The starting design is a nanobody that sits against a helix and a neighbouring strand of its target, the bacterial very short patch repair endonuclease.

Target sequence: MDIYSSDKRKDIMSKISGKEIKPEIVVRKFLFSQGFRYRKNVKYLPGKPDIVLKKHKVIIFVNGCFWHGHNCKAGKLPSTRKEFWENKIGNTGKRDFKNQAELAGLGWKVIVIWQCELKNKELKSERLQKLVEEIRS

Starting nanobody: EVQLVESGGGLVQAGESLRLSCAASGSNLSTSSAGWYRQPPGKQREGVAAITVNGYAIYAESVKGRFAISKANAKNTVYLQMNSLRPEDTAVYYCKVWDGARSYWGQGTQVTVSS

A model of the two together, with the target as the first chain:
């Protein structure tokens, strides 16, 4: 009998192979542990959100800091081909805002979790507790 | 008729602050989302900040930590506090209000940040 859930099995395999756990999986596991019900990877909504809590009318994006242009160390652009990267990340940022504003106009509460907020135990715990408060408010 | 009147724009030096106001009439901000958009010289209009009916704020990454959006439902007014202004923040700033059925735009207020 399989004693591991799909998410548990992925976590175990990640540790064996040395691969890091995907940030969105970290968030989904936390939400499940807190009793939340969600849909994942909803592609028909603007921005194809990572996590949708329909009961609460909440959308959660779990964003990589580099690709989504977060103002943090991990979001720093390469010094080579600077104009290329500024344009590419800038266009992503404009698209992100457009999608988030569109979802807000449809009545969704839109929450963004940055990869850097999940990088160690202290940051992760703080961010995930804040997430619970944001969902329930 | 819905009208949005922006104020608070002007000429400032880099590093200074401005507060933009958008007074709405004919719509109820307690049941609407509101936001600020800007059009830099020679560029397309871009989103700056938005605030949902429930008070959740959304920011363009280029302004996060420097700008703060808020609304006063009792005054039917949305604000944009702009701190640590930079020359690249130079633009015409527009207020937008929407409720899922219709959206409305203000006429814009000029913000110019000199170095």

Numbering runs sequentially along each chain, not by an antibody convention. All structures and changes in binding here come from computation, not experiment.

CDR2 supplies much of the interface. Its A50 and I58 join framework Y37 around target F97, its T52 rests on target A104, and its Y56 hydrogen-bonds to the backbone of target V110. Elsewhere, framework E61 meets target G69, H70 and W114, and W98 of CDR3 lies over target G105.

## I58R and Y59N

What happens when CDR2 takes I58R and Y59N together? Predicted affinity falls, and the starting design remains the incumbent. Binder I58 lies against target F97 and Q100, while binder Y59 only grazes F97. The mutant cannot be placed reliably, so its contacts are unknown. A charge may be a poor substitute for a hydrophobic contact, but either edit could be responsible.

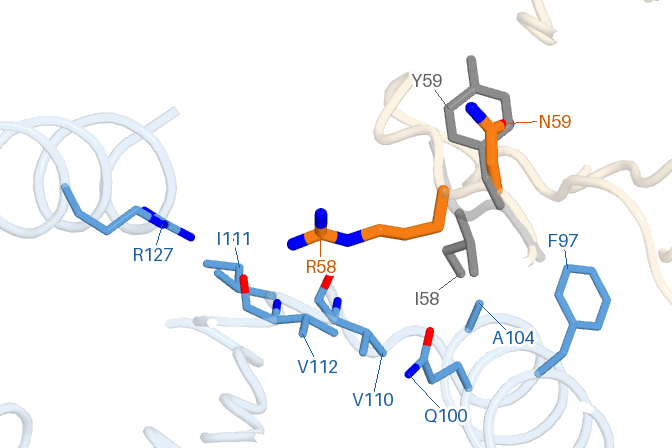
I58R and Y59N are overlaid on the earlier pose near target F97 and Q100, with old side chains gray, new ones orange and target residues blue. Each close-up shows one of several predicted models, with close polar atoms joined by dashes; the text counts only contacts that most of the models share.

## Y56D

How does Y56D, an acid in place of a CDR2 ring, fare? It is predicted to be neutral and is not kept. The hydrogen bond and packing with target V110 give way to contact with target K109, whose positive charge may offer some compensation.

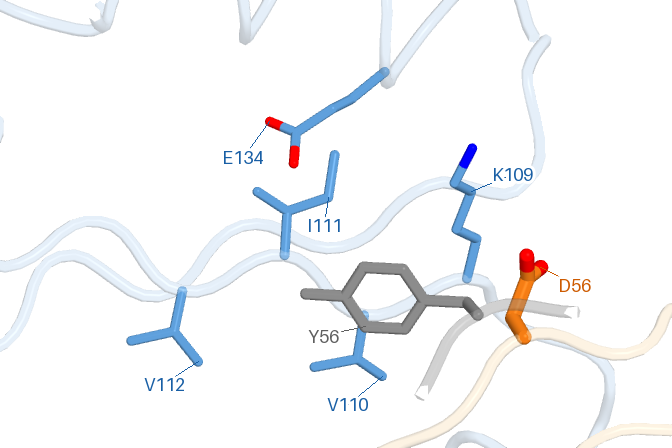
Y56D is shown beside target K109, V110 and I111.

## Y56S and I58L

And if Y56S is paired with I58L? Computed binding hardly moves, so the incumbent stays. The serine loses the bond to target V110 and merely brushes K109, while the leucine keeps target Q100 and trades F97 for V110. Tyrosine at binder position 56 again seems dispensable.

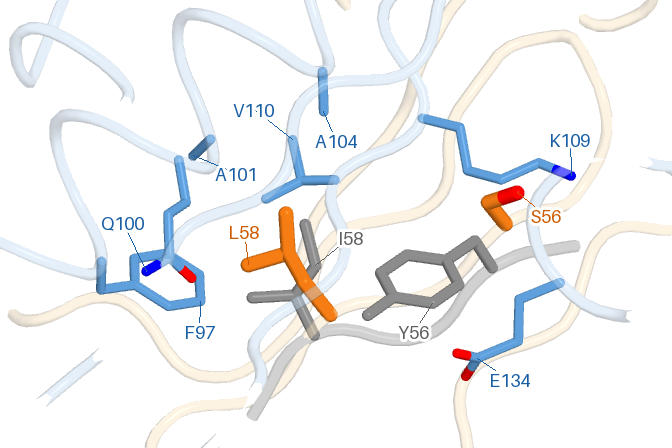
Y56S and I58L appear with target F97, Q100, K109 and V110.

## L29S and S33A

What do L29S and S33A do in CDR1? The pair is computed to be favorable, and this mutant becomes the incumbent. Binder position 29 has no lasting target contact before or after. Binder A33 settles onto target A104, which serine only skimmed, and binder S32 gains a hydrogen bond to the backbone of target G105. A methyl group meeting another is a plausible reason, although neither edit is tested alone.

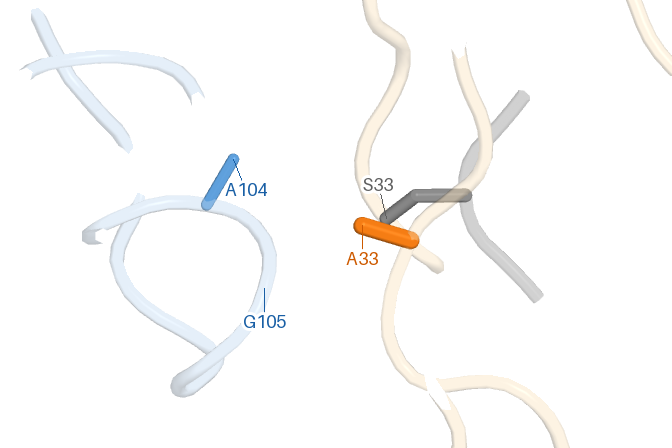
S33A is drawn next to target A104 and G105.

## S32R

Next door, does S32R make a difference? Predicted affinity is about level, and the edit is dropped. Arginine gives up the bond to target G105 without finding a steady partner, and binder A33 comes off target A104. Binder I58 picks up target V110, which may offset those losses.

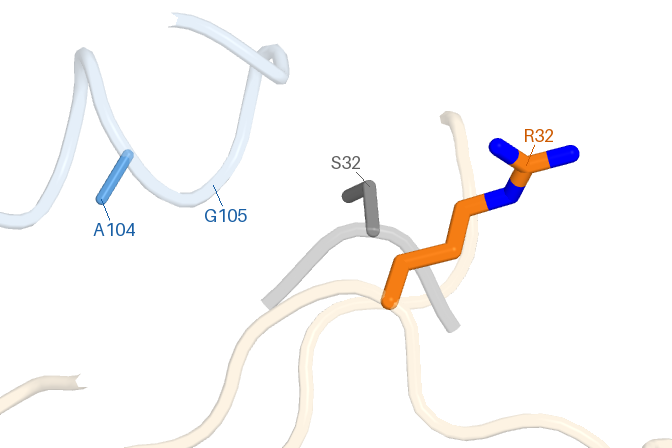
S32R is shown with target A104 and G105.

## I58L

What does I58L do by itself? It is predicted to be neutral, so isoleucine stays. As before, leucine holds target Q100 and shifts from F97 to V110, suggesting that either hydrophobic neighbour serves.

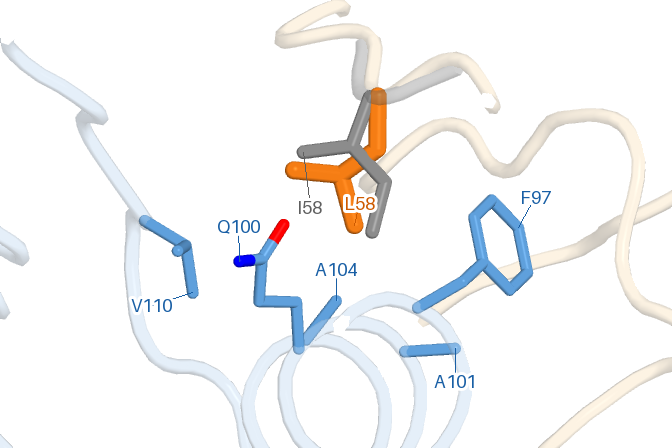
I58L appears among target F97, Q100 and V110.

## Y56W

How does the interface respond to Y56W? Predicted affinity rises sharply, and the edit is carried forward. In the incumbent, binder Y56 lies along target K109, V110 and I111 and bonds to the V110 backbone. Tryptophan preserves all of this and also reaches target E134 on a nearby helix, while binder E61 gains contact with target W114. Since smaller residues did about as well as tyrosine earlier, the gain probably comes from the broad indole covering surface that they leave open.

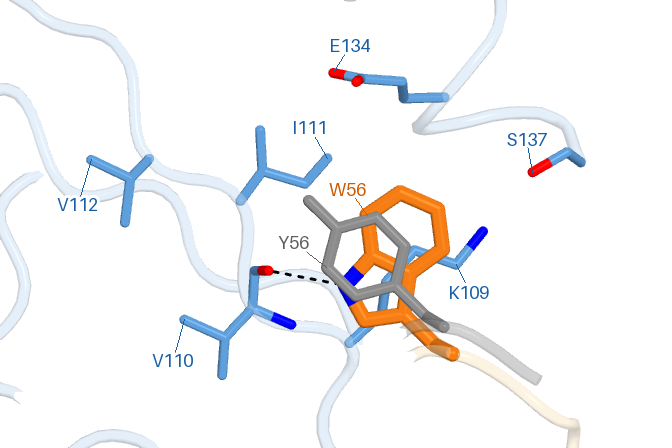
Y56W is drawn with target K109, V110, I111 and E134.

## A50S and T52M

What follows from making A50S and T52M in CDR2? The mutant is computed to be strongly unfavorable and is set aside. Binder position 50 stays in glancing contact with target F97 and A101, now brushing A104 too. Methionine keeps threonine's contact with target A104 and extends to G107, W108 and K109. These contacts do not explain the drop.

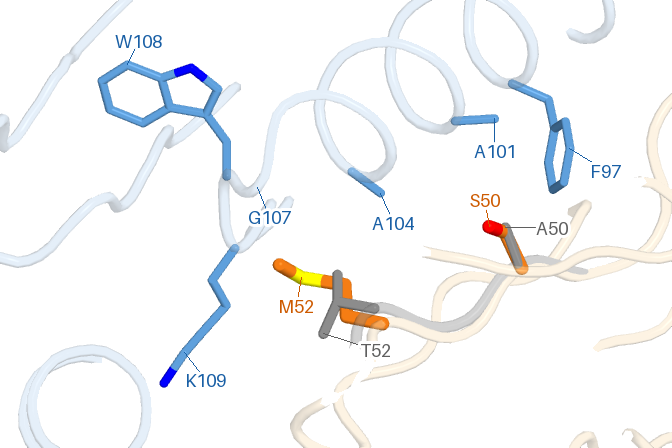
A50S and T52M are shown near target F97, A104, W108 and K109.

## A33F and A50Q

Suppose two binder alanines grow, through A33F and A50Q: what then? Predicted affinity falls steeply, and the incumbent stands. Binder A33 sits directly on target A104, and binder A50 lightly touches target F97 and A101. No trustworthy pose emerges for the mutant, so crowding at either site is only an inference.

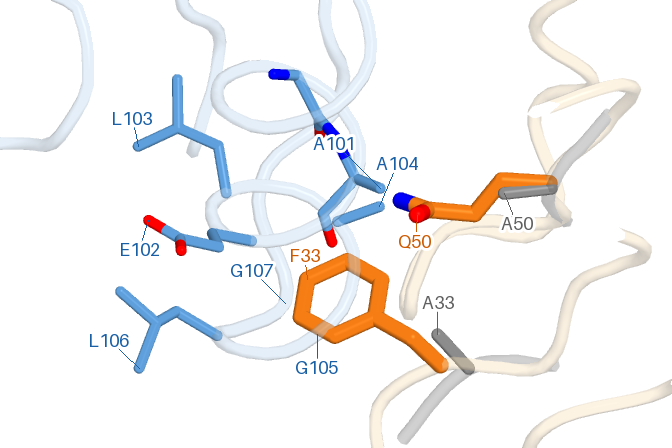
A33F and A50Q are superimposed on the earlier pose beside target A101, A104 and G105.

## D99H

Does D99H in CDR3 matter? Computed binding is essentially unchanged, and aspartate is retained. Neither side chain keeps up any contact with the target, which fits the result.

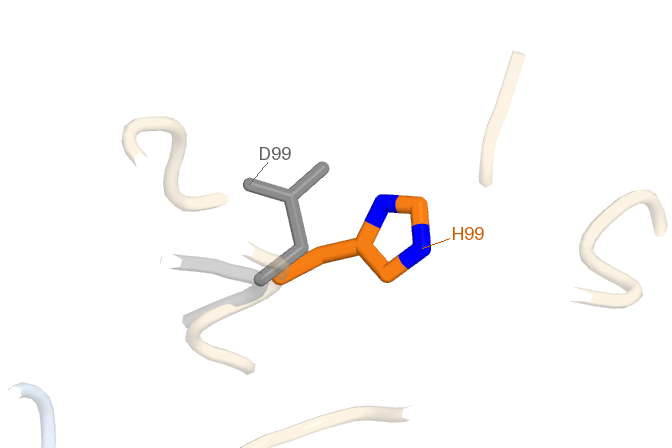
D99H is shown with no target residue near enough to draw.

## T52M

How does T52M behave alone? It is predicted to be beneficial and joins the incumbent. Where threonine meets only target A104, the long, flexible methionine also lies along G107, W108 and K109, and this added packing probably helps. Framework E46 gains contact with target K94 as well.

This mutant differs from the A50S and T52M pair only at position 50, so A50S is what costs that pair, at least alongside M52. Perhaps its hydroxyl is shielded from water without a bonding partner.

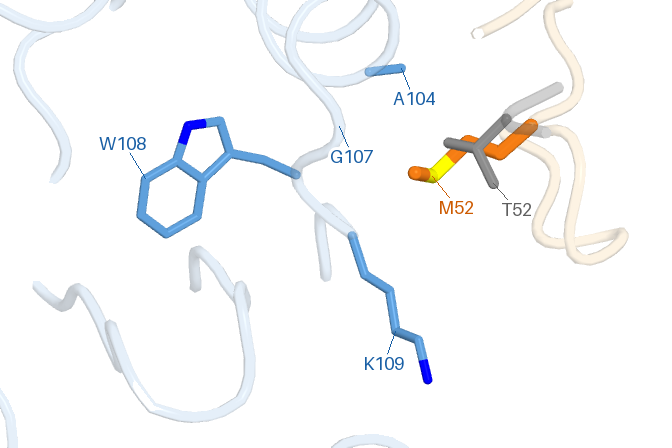
T52M appears with target A104, G107, W108 and K109.

## A33D

What is the effect of A33D in CDR1? The edit is predicted to be severely deleterious and is discarded. Alanine rests against target A104, whereas the mutant has no dependable placement. Pressing a carboxylate against that methyl group would presumably strip it of water with nothing in return.

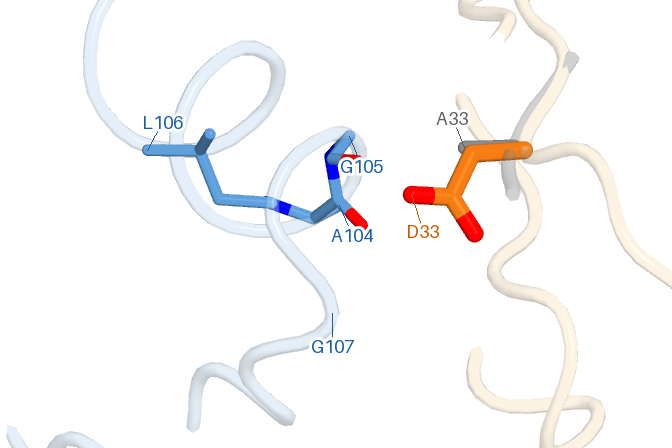
A33D is laid over the earlier pose near target A104 and G105.

## I58D and Y59H

Where do I58D and Y59H lead? Together they are computed to be highly unfavorable, leaving the incumbent in place. Binder I58 contacts target F97, Q100 and A101, and binder Y59 just reaches F97, but the mutant's pose is uncertain. With leucine tolerated and both charged replacements faring poorly, position 58 appears to prefer a hydrophobic residue. Each charge, however, comes with an edit at 59.

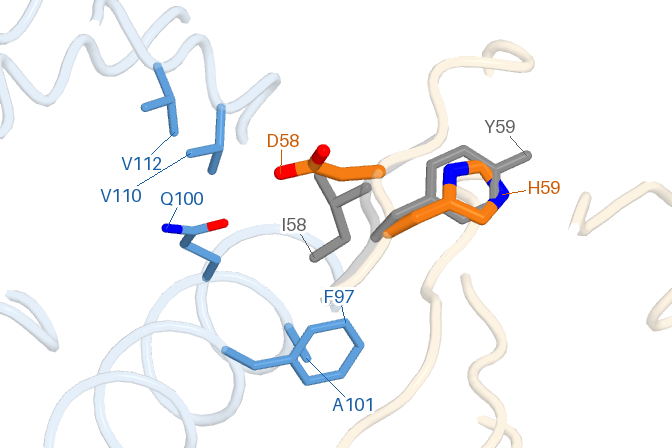
I58D and Y59H are overlaid on the earlier pose by target F97, Q100 and A101.

## W56Y

With M52 present, what does W56Y do? Predicted affinity falls a long way, so tryptophan stays. Tyrosine touches target K109, V110 and I111, but hydrogen-bonds to E134 instead of the V110 backbone. Binder M52 trades target G107 for V110, and packing is lost between binder S32 and target G105 and between binder E46 and target K94. The larger ring may therefore help seat the whole interface.

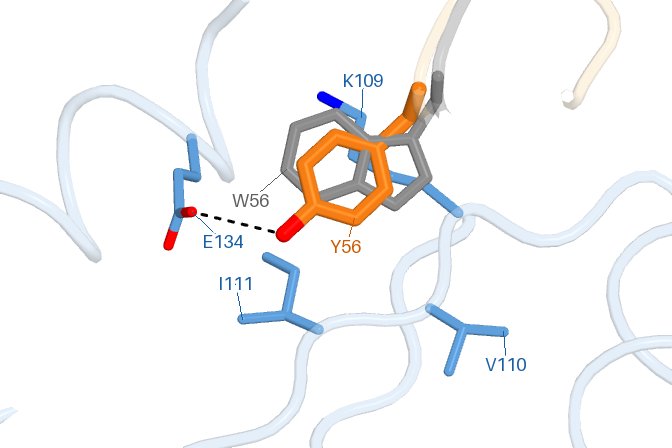
W56Y is shown against target K109, V110, I111 and E134.

## S32N

Does S32N in CDR1 shift the balance? It is predicted to be neutral and is not adopted. Asparagine, like serine, touches target G105 and hydrogen-bonds to its backbone, so the two seem to do the same job.

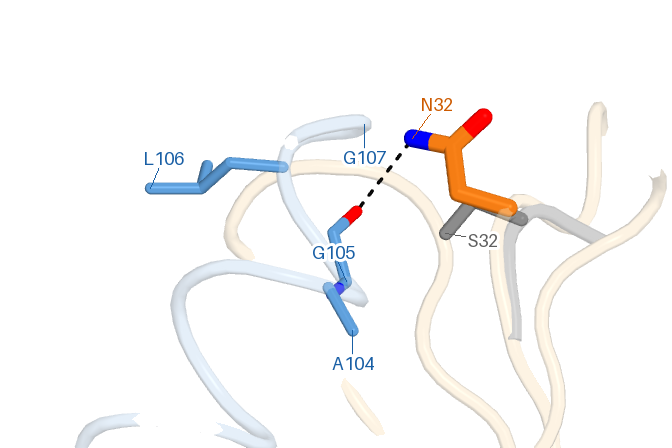
S32N is drawn near target A104, G105 and L106.

## What the target wants

The best design carries L29S, S33A, T52M and Y56W. Its interface is modelled with confidence, and its predicted binding is far better than that of the start.

Its sequence is: EVQLVESGGGLVQAGESLRLSCAASGSNSSTSAAGWYRQPPGKQREGVAAIMVNGWAIYAESVKGRFAISKANAKNTVYLQMNSLRPEDTAVYYCKVWDGARSYWGQGTQVTVSS

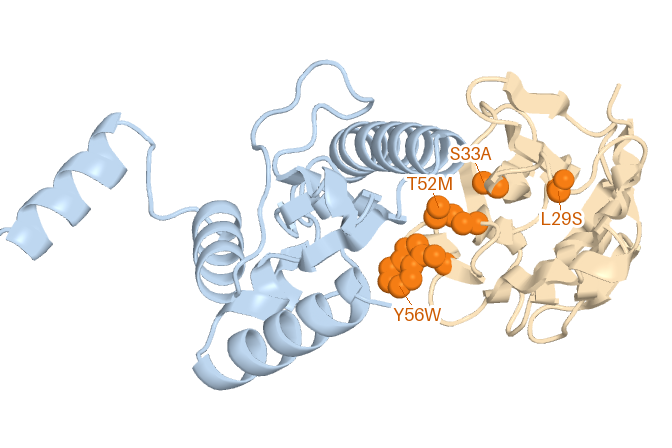
The whole complex shows the target in pale blue and the binder in pale orange, with side chains that differ from the start as orange spheres.

The predictions favor large, mostly nonpolar side chains where the binder can reach along the target's strand. Tryptophan at 56 matters most, spanning target K109, I111 and E134 and bonding to the V110 backbone. Methionine at 52 adds coverage from target A104 to K109.

Against the helix, they favor alanine at binder positions 33 and 50 and isoleucine or leucine at 58. Serine or asparagine at 32 can bond to target G105, though that bond appears replaceable. Binder Y37, E46, E61 and W98 complete the interface, but no mutant tests them.

The predictions argue against an acid at 33, serine at 50 alongside M52, and a return to tyrosine at 56. Less certainly, since those edits come in pairs, they also discourage bulk at 33 and 50 and charge at 58.